User: The target is a DUF1844 domain-containing protein: MSDEQTNPQTSAEEAFEMPIPPPSFEFLTLSIKTQAEVHMGLLHFGEEKDRPAPDERLSRHTIDMLAMLQEKTKGNLTLEEQRLIDNSLTELRFRFVQVFSGSKSS

The starting binder is a nanobody: EVQLVESGGGLVQPGRSLTLSCAASGFTISIYAMGWYRQAPGKQRELVAAIYYDDTKYIDSVRGRFTISRDNAKNSIYLQMNSLRPEDTALYYCARLVLNFGGKVLAAYWGQGTQVTVSS

Folding the sequences together gives this model.
Amino acid sequence: MSDEQTNPQTSAEEAFEMPIPPPSFEFLTLSIKTQAEVHMGLLHFGEEKDRPAPDERLSRHTIDMLAMLQEKTKGNLTLEEQRLIDNSLTELRFRFVQVFSGSKSS
Amino acid sequence: EVQLVESGGGLVQPGRSLTLSCAASGFTISIYAMGWYRQAPGKQRELVAAIYYDDTKYIDSVRGRFTISRDNAKNSIYLQMNSLRPEDTALYYCARLVLNFGGKVLAAYWGQGTQVTVSS
Repeated sequence: MSDEQTNPQTSAEEAFEMPIPPPSFEFLTLSIKTQAEVHMGLLHFGEEKDRPAPDERLSRHTIDMLAMLQEKTKGNLTLEEQRLIDNSLTELRFRFVQVFSGSKSS
Repeated sequence: EVQLVESGGGLVQPGRSLTLSCAASGFTISIYAMGWYRQAPGKQRELVAAIYYDDTKYIDSVRGRFTISRDNAKNSIYLQMNSLRPEDTALYYCARLVLNFGGKVLAAYWGQGTQVTVSS
């Protein structure tokens, strides 16, 4: 499978807003995960030429915020919610190492 | 690994119908906003329909003709396209959407696409 699934932007046209999403632990978790991916340069909302360099400090901070959410919610999550935040943190930590280990060689 | 596989495209006459399907793997569609983009030759890719839980949204040019739906048990979404017009000719992509808290679509992850051609 090629990497076409990683697409940095949507159309900038005015029109497409969904109704305000209902609150859920899943949406909150995925929102924080997305923020971390942006700081790591894995996702960009705009022209590719305007993509900022990965920011190690903000990436670590955002991952740490999600880890704090995981800790503060311990014992109060459904199995699915627990799986989501655990898997999200595992994935983010793995990608953090990939991104910031690789940046040392440039 | 996240995969989105579109199918159901083809060549049809104006006024006819098609149903597009998208099978997702590597993630559970029930907690993500999902949608259909299209890209006509020489045009920018545009989001035409989206679904998140029970909410749906369409661009005006397809409202009333296209219906997005989701089957969580099959981890799939569909686009029923009725009353097709030549201007609906495009490569259609299934997408997983990234929303902000206000519901604005910030980004998408697309599949490979399935071609729909509406021509007499």

Where do they meet?

Model: The nanobody covers the target's loop around Phe16 and Met18, the helix carrying Phe27 and Thr34, and Phe45 beyond it. Numbering is sequential along each chain, not an antibody scheme. Every structure and binding outcome here is computed, not measured.

User: What happens to binding with valine in place of Ile29, glycine in place of Asn100 and tyrosine in place of Leu106?

Model: It is predicted to drop sharply. Leu106 originally rests against target Phe45, while the other two contribute little contact. The variant cannot be placed reliably, so the cause is unclear.

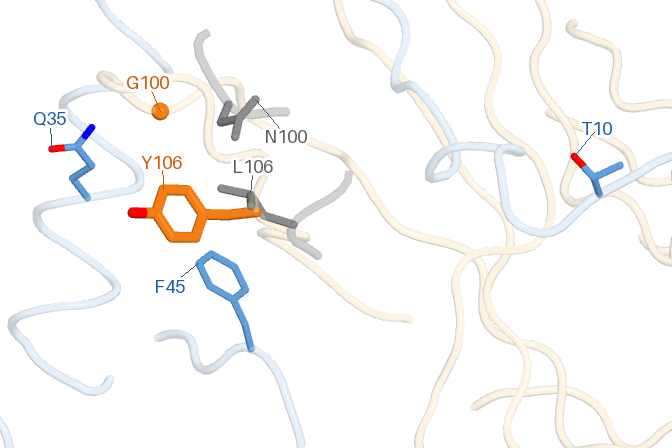
Tyrosine at 106 and glycine at 100 with target Gln35 and Phe45; old side chains are gray, new ones orange and target residues blue. These views use one predicted model apiece and draw its polar contacts as dashes; the discussion ignores those that don't recur across predictions.

User: With glycine in place of Tyr53, valine in place of Asp55 and glycine in place of Ala107, is binding tighter or looser?

Model: Apparently neither; predicted binding is about the same. Position 53 loses target Pro22 and 107 mostly releases target Phe45, while Val55 adds target Met18, perhaps compensating. The start remains the working design.

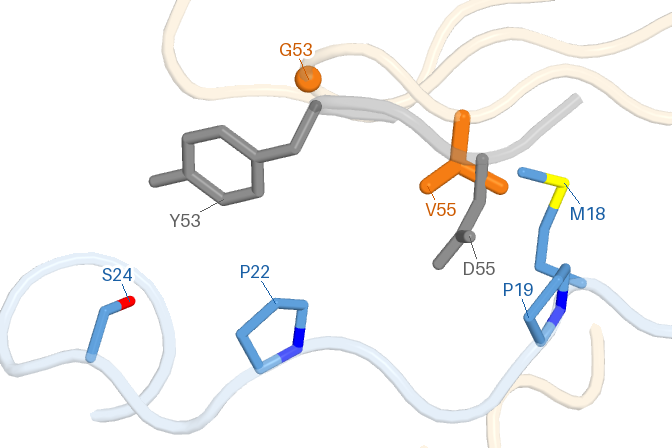
Valine at 55 and glycine at 53 with target Met18, Pro19 and Pro22.

User: Verdict on valine in place of Asp55, alanine in place of Val98 and arginine in place of Lys104?

Model: Beneficial, by prediction, and all three enter the working design. Val55 keeps target Pro19, whose ring plausibly suits a nonpolar neighbor. Ala98 keeps target Thr34 but releases Phe45, whose backbone now hydrogen-bonds to binder Arg104. The nanobody shifts, and its Arg96 forms a salt bridge with target Glu91. No single edit can take the credit.

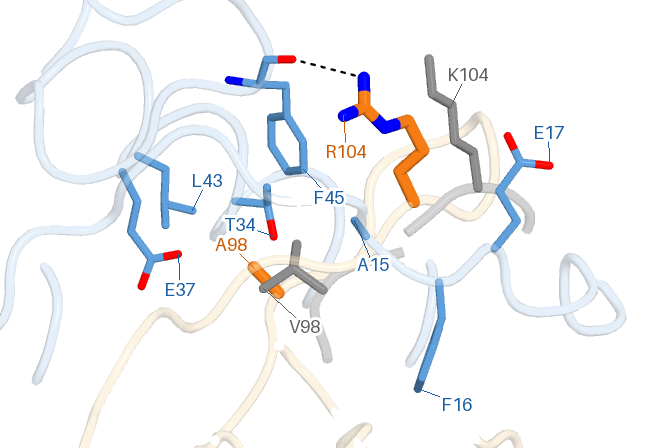
Alanine at 98 and arginine at 104 with target Glu17, Thr34 and Phe45.

User: Does glycine in place of Ala107, alone, impair binding?

Model: No, predicted binding improves, and the edit is kept. Neither residue makes much contact, but losing the methyl may let CDR3 settle differently. Ala98 gains target Leu43, Phe101 gains target Leu28, and the Leu99 backbone hydrogen-bonds to target Thr34.

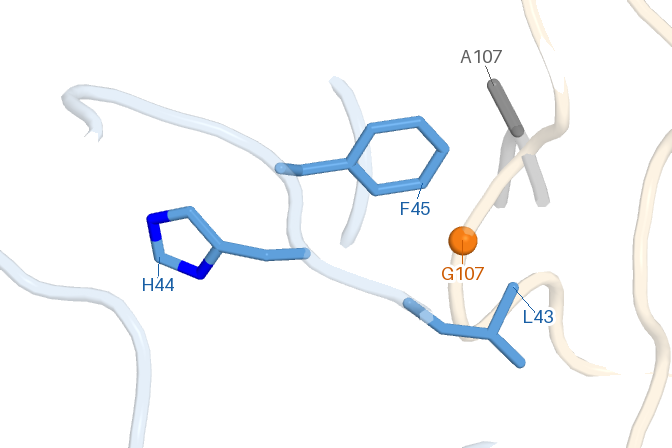
Glycine at 107 with target Leu43 and Phe45, the old binder laid onto the new pose.

User: What do asparagine in place of Tyr52, asparagine in place of Gly102 and aspartate in place of Val105 do?

Model: They greatly weaken predicted binding. Asn52 trades packing against target Pro21 for a hydrogen bond to the Pro19 backbone, Asp105 loses target Phe16, and 102 still only grazes target Ile20. Polar groups probably suit these greasy surfaces poorly.

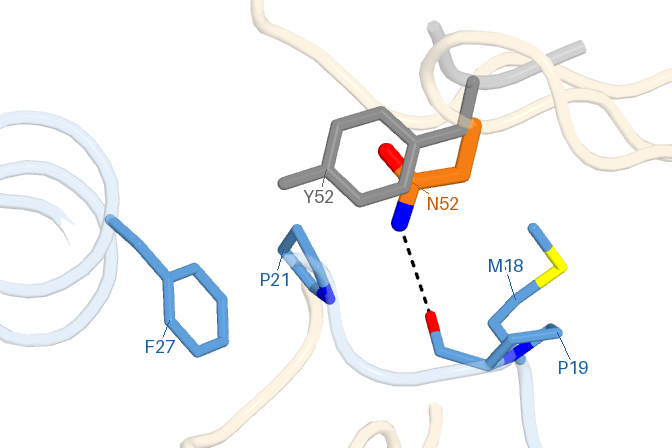
Asparagine at 52 with target Met18, Pro19 and Pro21.

User: What happens with valine back in place of Ala98?

Model: Predicted binding falls steeply. Valine adds target Phe45 to Thr34 and Leu43, but the nanobody moves, losing Leu99's hydrogen bond and Val105's contact with target Phe45. The branched side chain seems too bulky here.

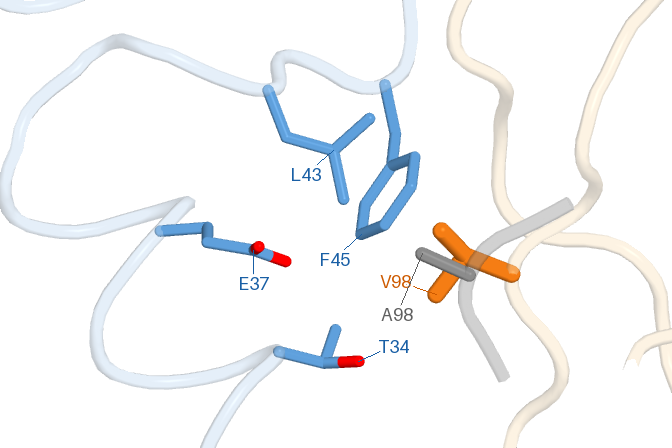
Valine at 98 with target Thr34, Leu43 and Phe45.

User: With only tyrosine in place of Leu106, does it bind more or less avidly?

Model: Less avidly, the prediction suggests. Either residue lies against target Val38. Elsewhere new hydrogen bonds appear, while Tyr52 and Lys57 lose target Met18, so the contacts offer no clear explanation.

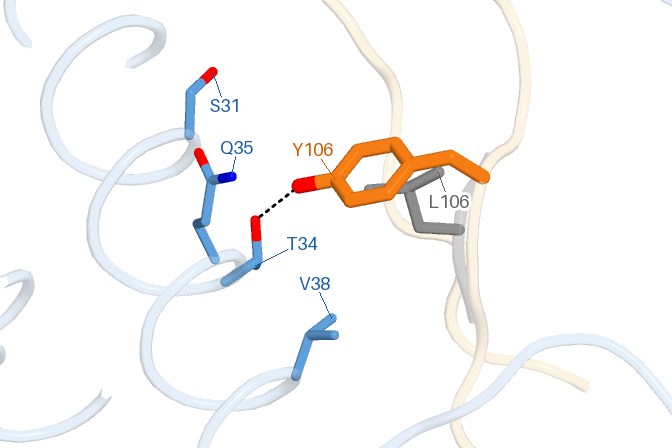
Tyrosine at 106 with target Thr34 and Val38.

User: Verdict on leucine in place of Ile31, isoleucine in place of Phe101 and alanine in place of Gly102?

Model: Detrimental, as modeled. Phe101 spans target Phe27, Leu28 and Ser31, whereas isoleucine reaches only Phe27. Leu31 loosens from target Leu30 and Leu84, and Ala102 adds little. Shape may matter as much as hydrophobicity.

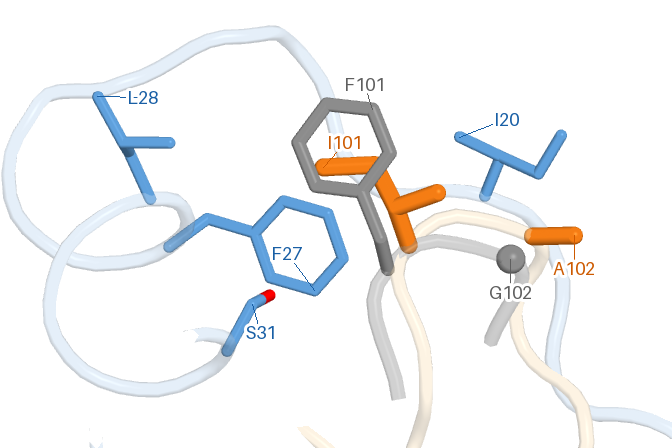
Isoleucine at 101 and alanine at 102 with target Ile20, Phe27 and Leu28.

User: Do leucine in place of Ala50, aspartate in place of Gly103 and glutamate in place of Tyr109 impair binding?

Model: Yes, severely in the prediction, which finds no dependable placement. In the working design, Ala50 sits against target Phe16 and Met18, Gly103 pairs with the target's Met18 backbone, and Tyr109 hydrogen-bonds to target Glu37. Crowding and charge repulsion are plausible causes.

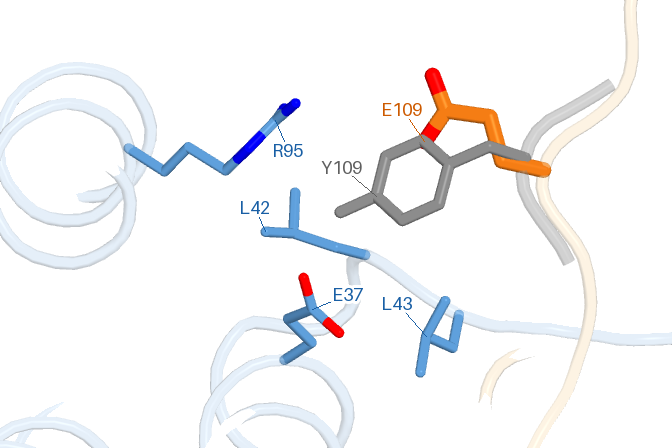
Glutamate at 109, laid onto the earlier pose, with target Glu37, Leu43 and Arg95.

User: What do phenylalanine in place of Tyr52, tryptophan in place of Gly107 and glutamine in place of Tyr109 do?

Model: They weaken computed binding considerably. Phe52 adds target Phe27 and Trp107 meets target Phe45, but Gln109 gives up target Glu37, Leu43 and Arg95. The pose changes and Leu99's hydrogen bond disappears, losses that apparently outweigh the new aromatic packing.

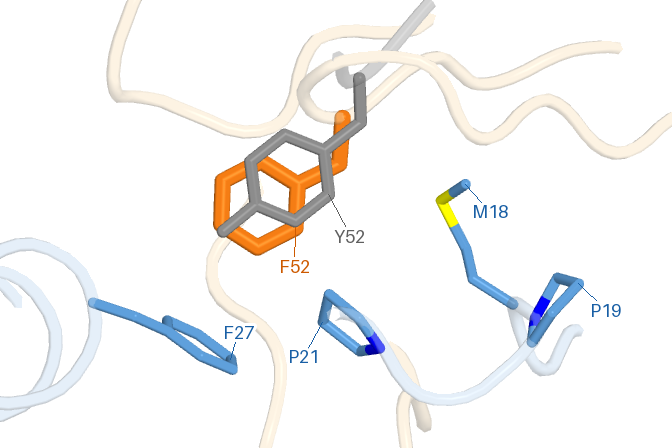
Phenylalanine at 52 with target Met18, Pro21 and Phe27.

User: What happens with arginine in place of Ile51, serine in place of Ala98 and serine in place of Arg104?

Model: Binding is expected to go down. Position 51 stays peripheral and Ser98 retains alanine's partners, but the short Ser104 scarcely reaches target Glu17. Tyr32 and Tyr109 also lose their hydrogen bonds to target Lys33 and Glu37, which may contribute.

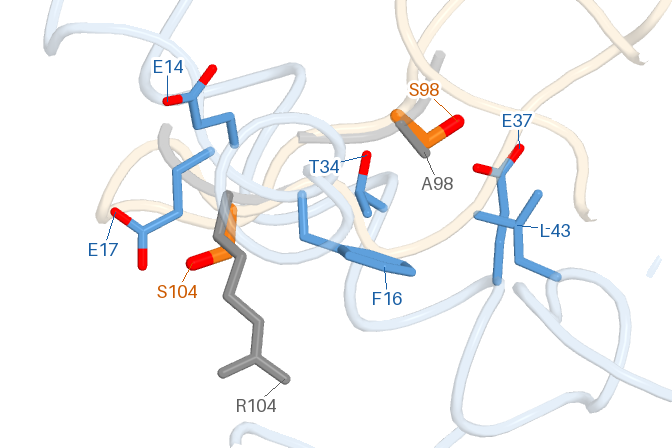
Serines at 98 and 104 with target Glu17, Thr34 and Leu43.

User: With tryptophan in place of Tyr32, is binding tighter or looser?

Model: Looser, by prediction. Both rings cover target Leu30, but tryptophan loses the hydrogen bond to target Lys33, suggesting that tyrosine's hydroxyl matters.

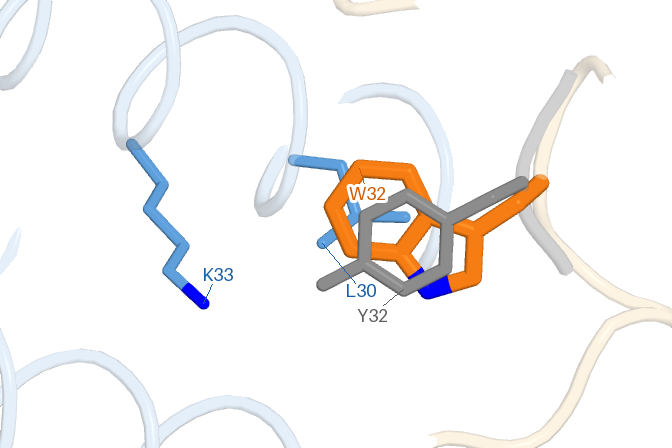
Tryptophan at 32 with target Leu30 and Lys33.

User: Verdict on glycine in place of Asn100, threonine in place of Gly102 and tyrosine in place of Leu106?

Model: Beneficial, as computed, so all three join the working design. Tyr106 covers target Thr34 as well as Val38, positions 100 and 102 still make only glancing contact, and Arg104 loses target Glu17. Since Tyr106 alone fares worse, its companions may reshape the loop to accommodate it.

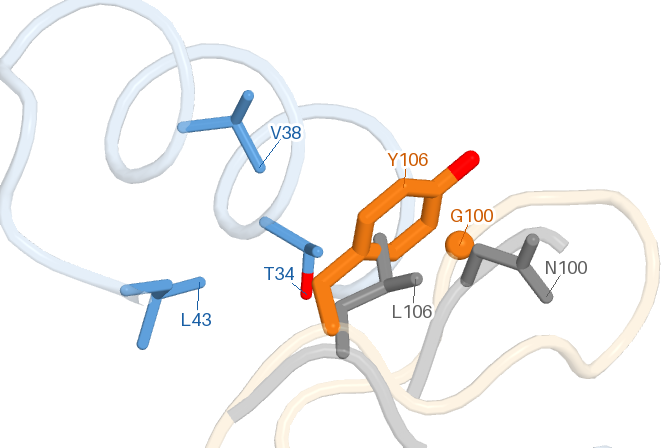
Tyrosine at 106 and glycine at 100 with target Thr34, Val38 and Leu43.

User: Does lysine in place of Gly103 impair binding?

Model: Yes, the predicted loss is large. Lysine keeps the backbone bond to target Met18 and adds target Glu17 and Ile20. However, the nanobody shifts: Ala50 loses target Met18, Ala98 loses target Thr34, and Lys57 loses its bond to the target's Glu17 backbone. A long side chain here may unseat the binder.

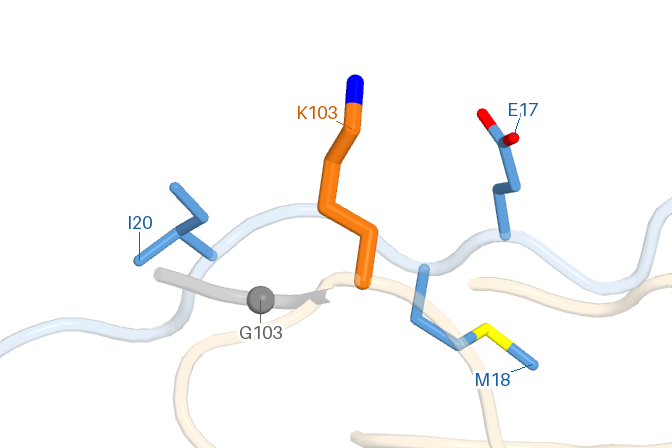
Lysine at 103 with target Glu17, Met18 and Ile20.

User: What do leucine in place of Gly100, arginine in place of Val105 and serine in place of Gly107 do?

Model: They sharply weaken predicted binding, leaving the pose uncertain. Val105 normally contacts target Phe16 and Phe45 and pairs with the Phe16 backbone, probably a poor setting for a charge. Both glycines hardly touch the target, though they may shape the loop.

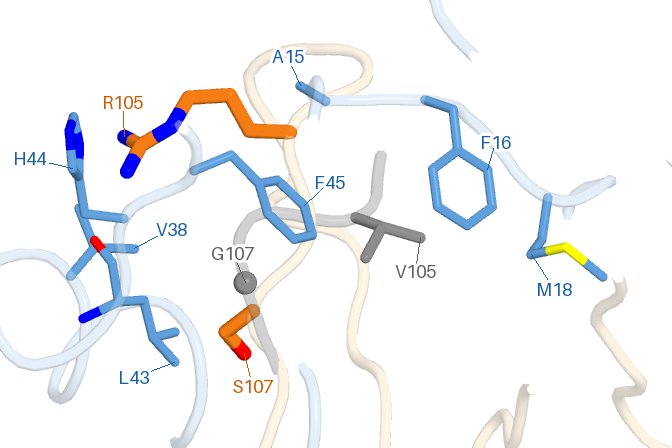
Arginine at 105 and serine at 107, laid onto the earlier pose, with target Phe16 and Phe45.

User: What happens with proline in place of Tyr53, histidine in place of Lys57 and leucine in place of Phe101?

Model: Predicted binding drops greatly in this step. Pro53 lets go of target Pro21. His57 loses target Phe16, Met18 and the Glu17 backbone bond. Of target Leu28, Ser31 and Ile32, Leu101 keeps only Ser31. Each replacement may lack the necessary reach.

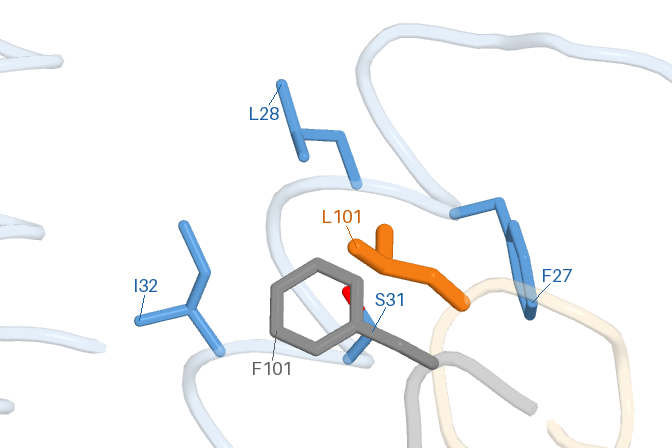
Leucine at 101 with target Leu28, Ser31 and Ile32.

User: Which design comes out best?

Model: The working design from step 13: EVQLVESGGGLVQPGRSLTLSCAASGFTISIYAMGWYRQAPGKQRELVAAIYYDVTKYIDSVRGRFTISRDNAKNSIYLQMNSLRPEDTALYYCARLALGFTGRVYGAYWGQGTQVTVSS

It carries Val55, Ala98, Gly100, Thr102, Arg104, Tyr106 and Gly107. Its predicted binding is far better than the start's, with moderate confidence in the modeled interface.

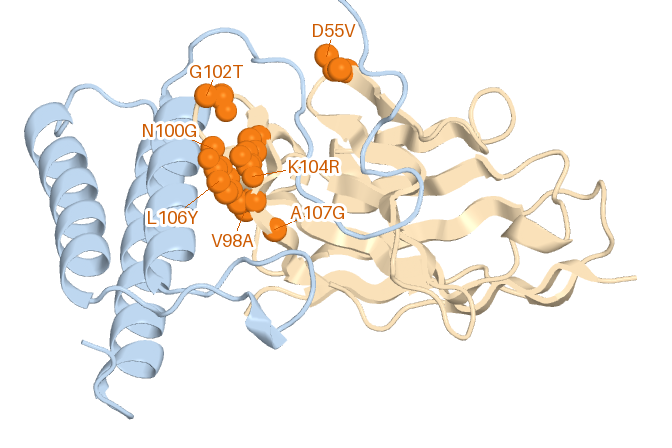
The final complex, target pale blue and binder pale orange, with changed side chains as orange spheres.

User: What does this target want from a binder?

Model: The predictions favor nonpolar cover for the target's Phe16 to Pro21 loop, from binder Leu47, Ala50, Tyr52, Tyr53, Val55 and Val105. Binder Lys57, Gly103 and Val105 also hydrogen-bond to that loop's backbone.

Along the helix, they favor binder aromatics: Phe101 for packing, and Tyr32 and Tyr109 for hydrogen bonds to target Lys33 and Glu37. Tyr106 is favored only alongside Gly100 and Thr102.

They also favor keeping binder positions 98, 103 and 107 small, where single edits give the clearest evidence. Avoid bulk there, even when it adds contacts. Combined edits argue more tentatively against a charge at 105 or shorter side chains at 57, 101 and 109.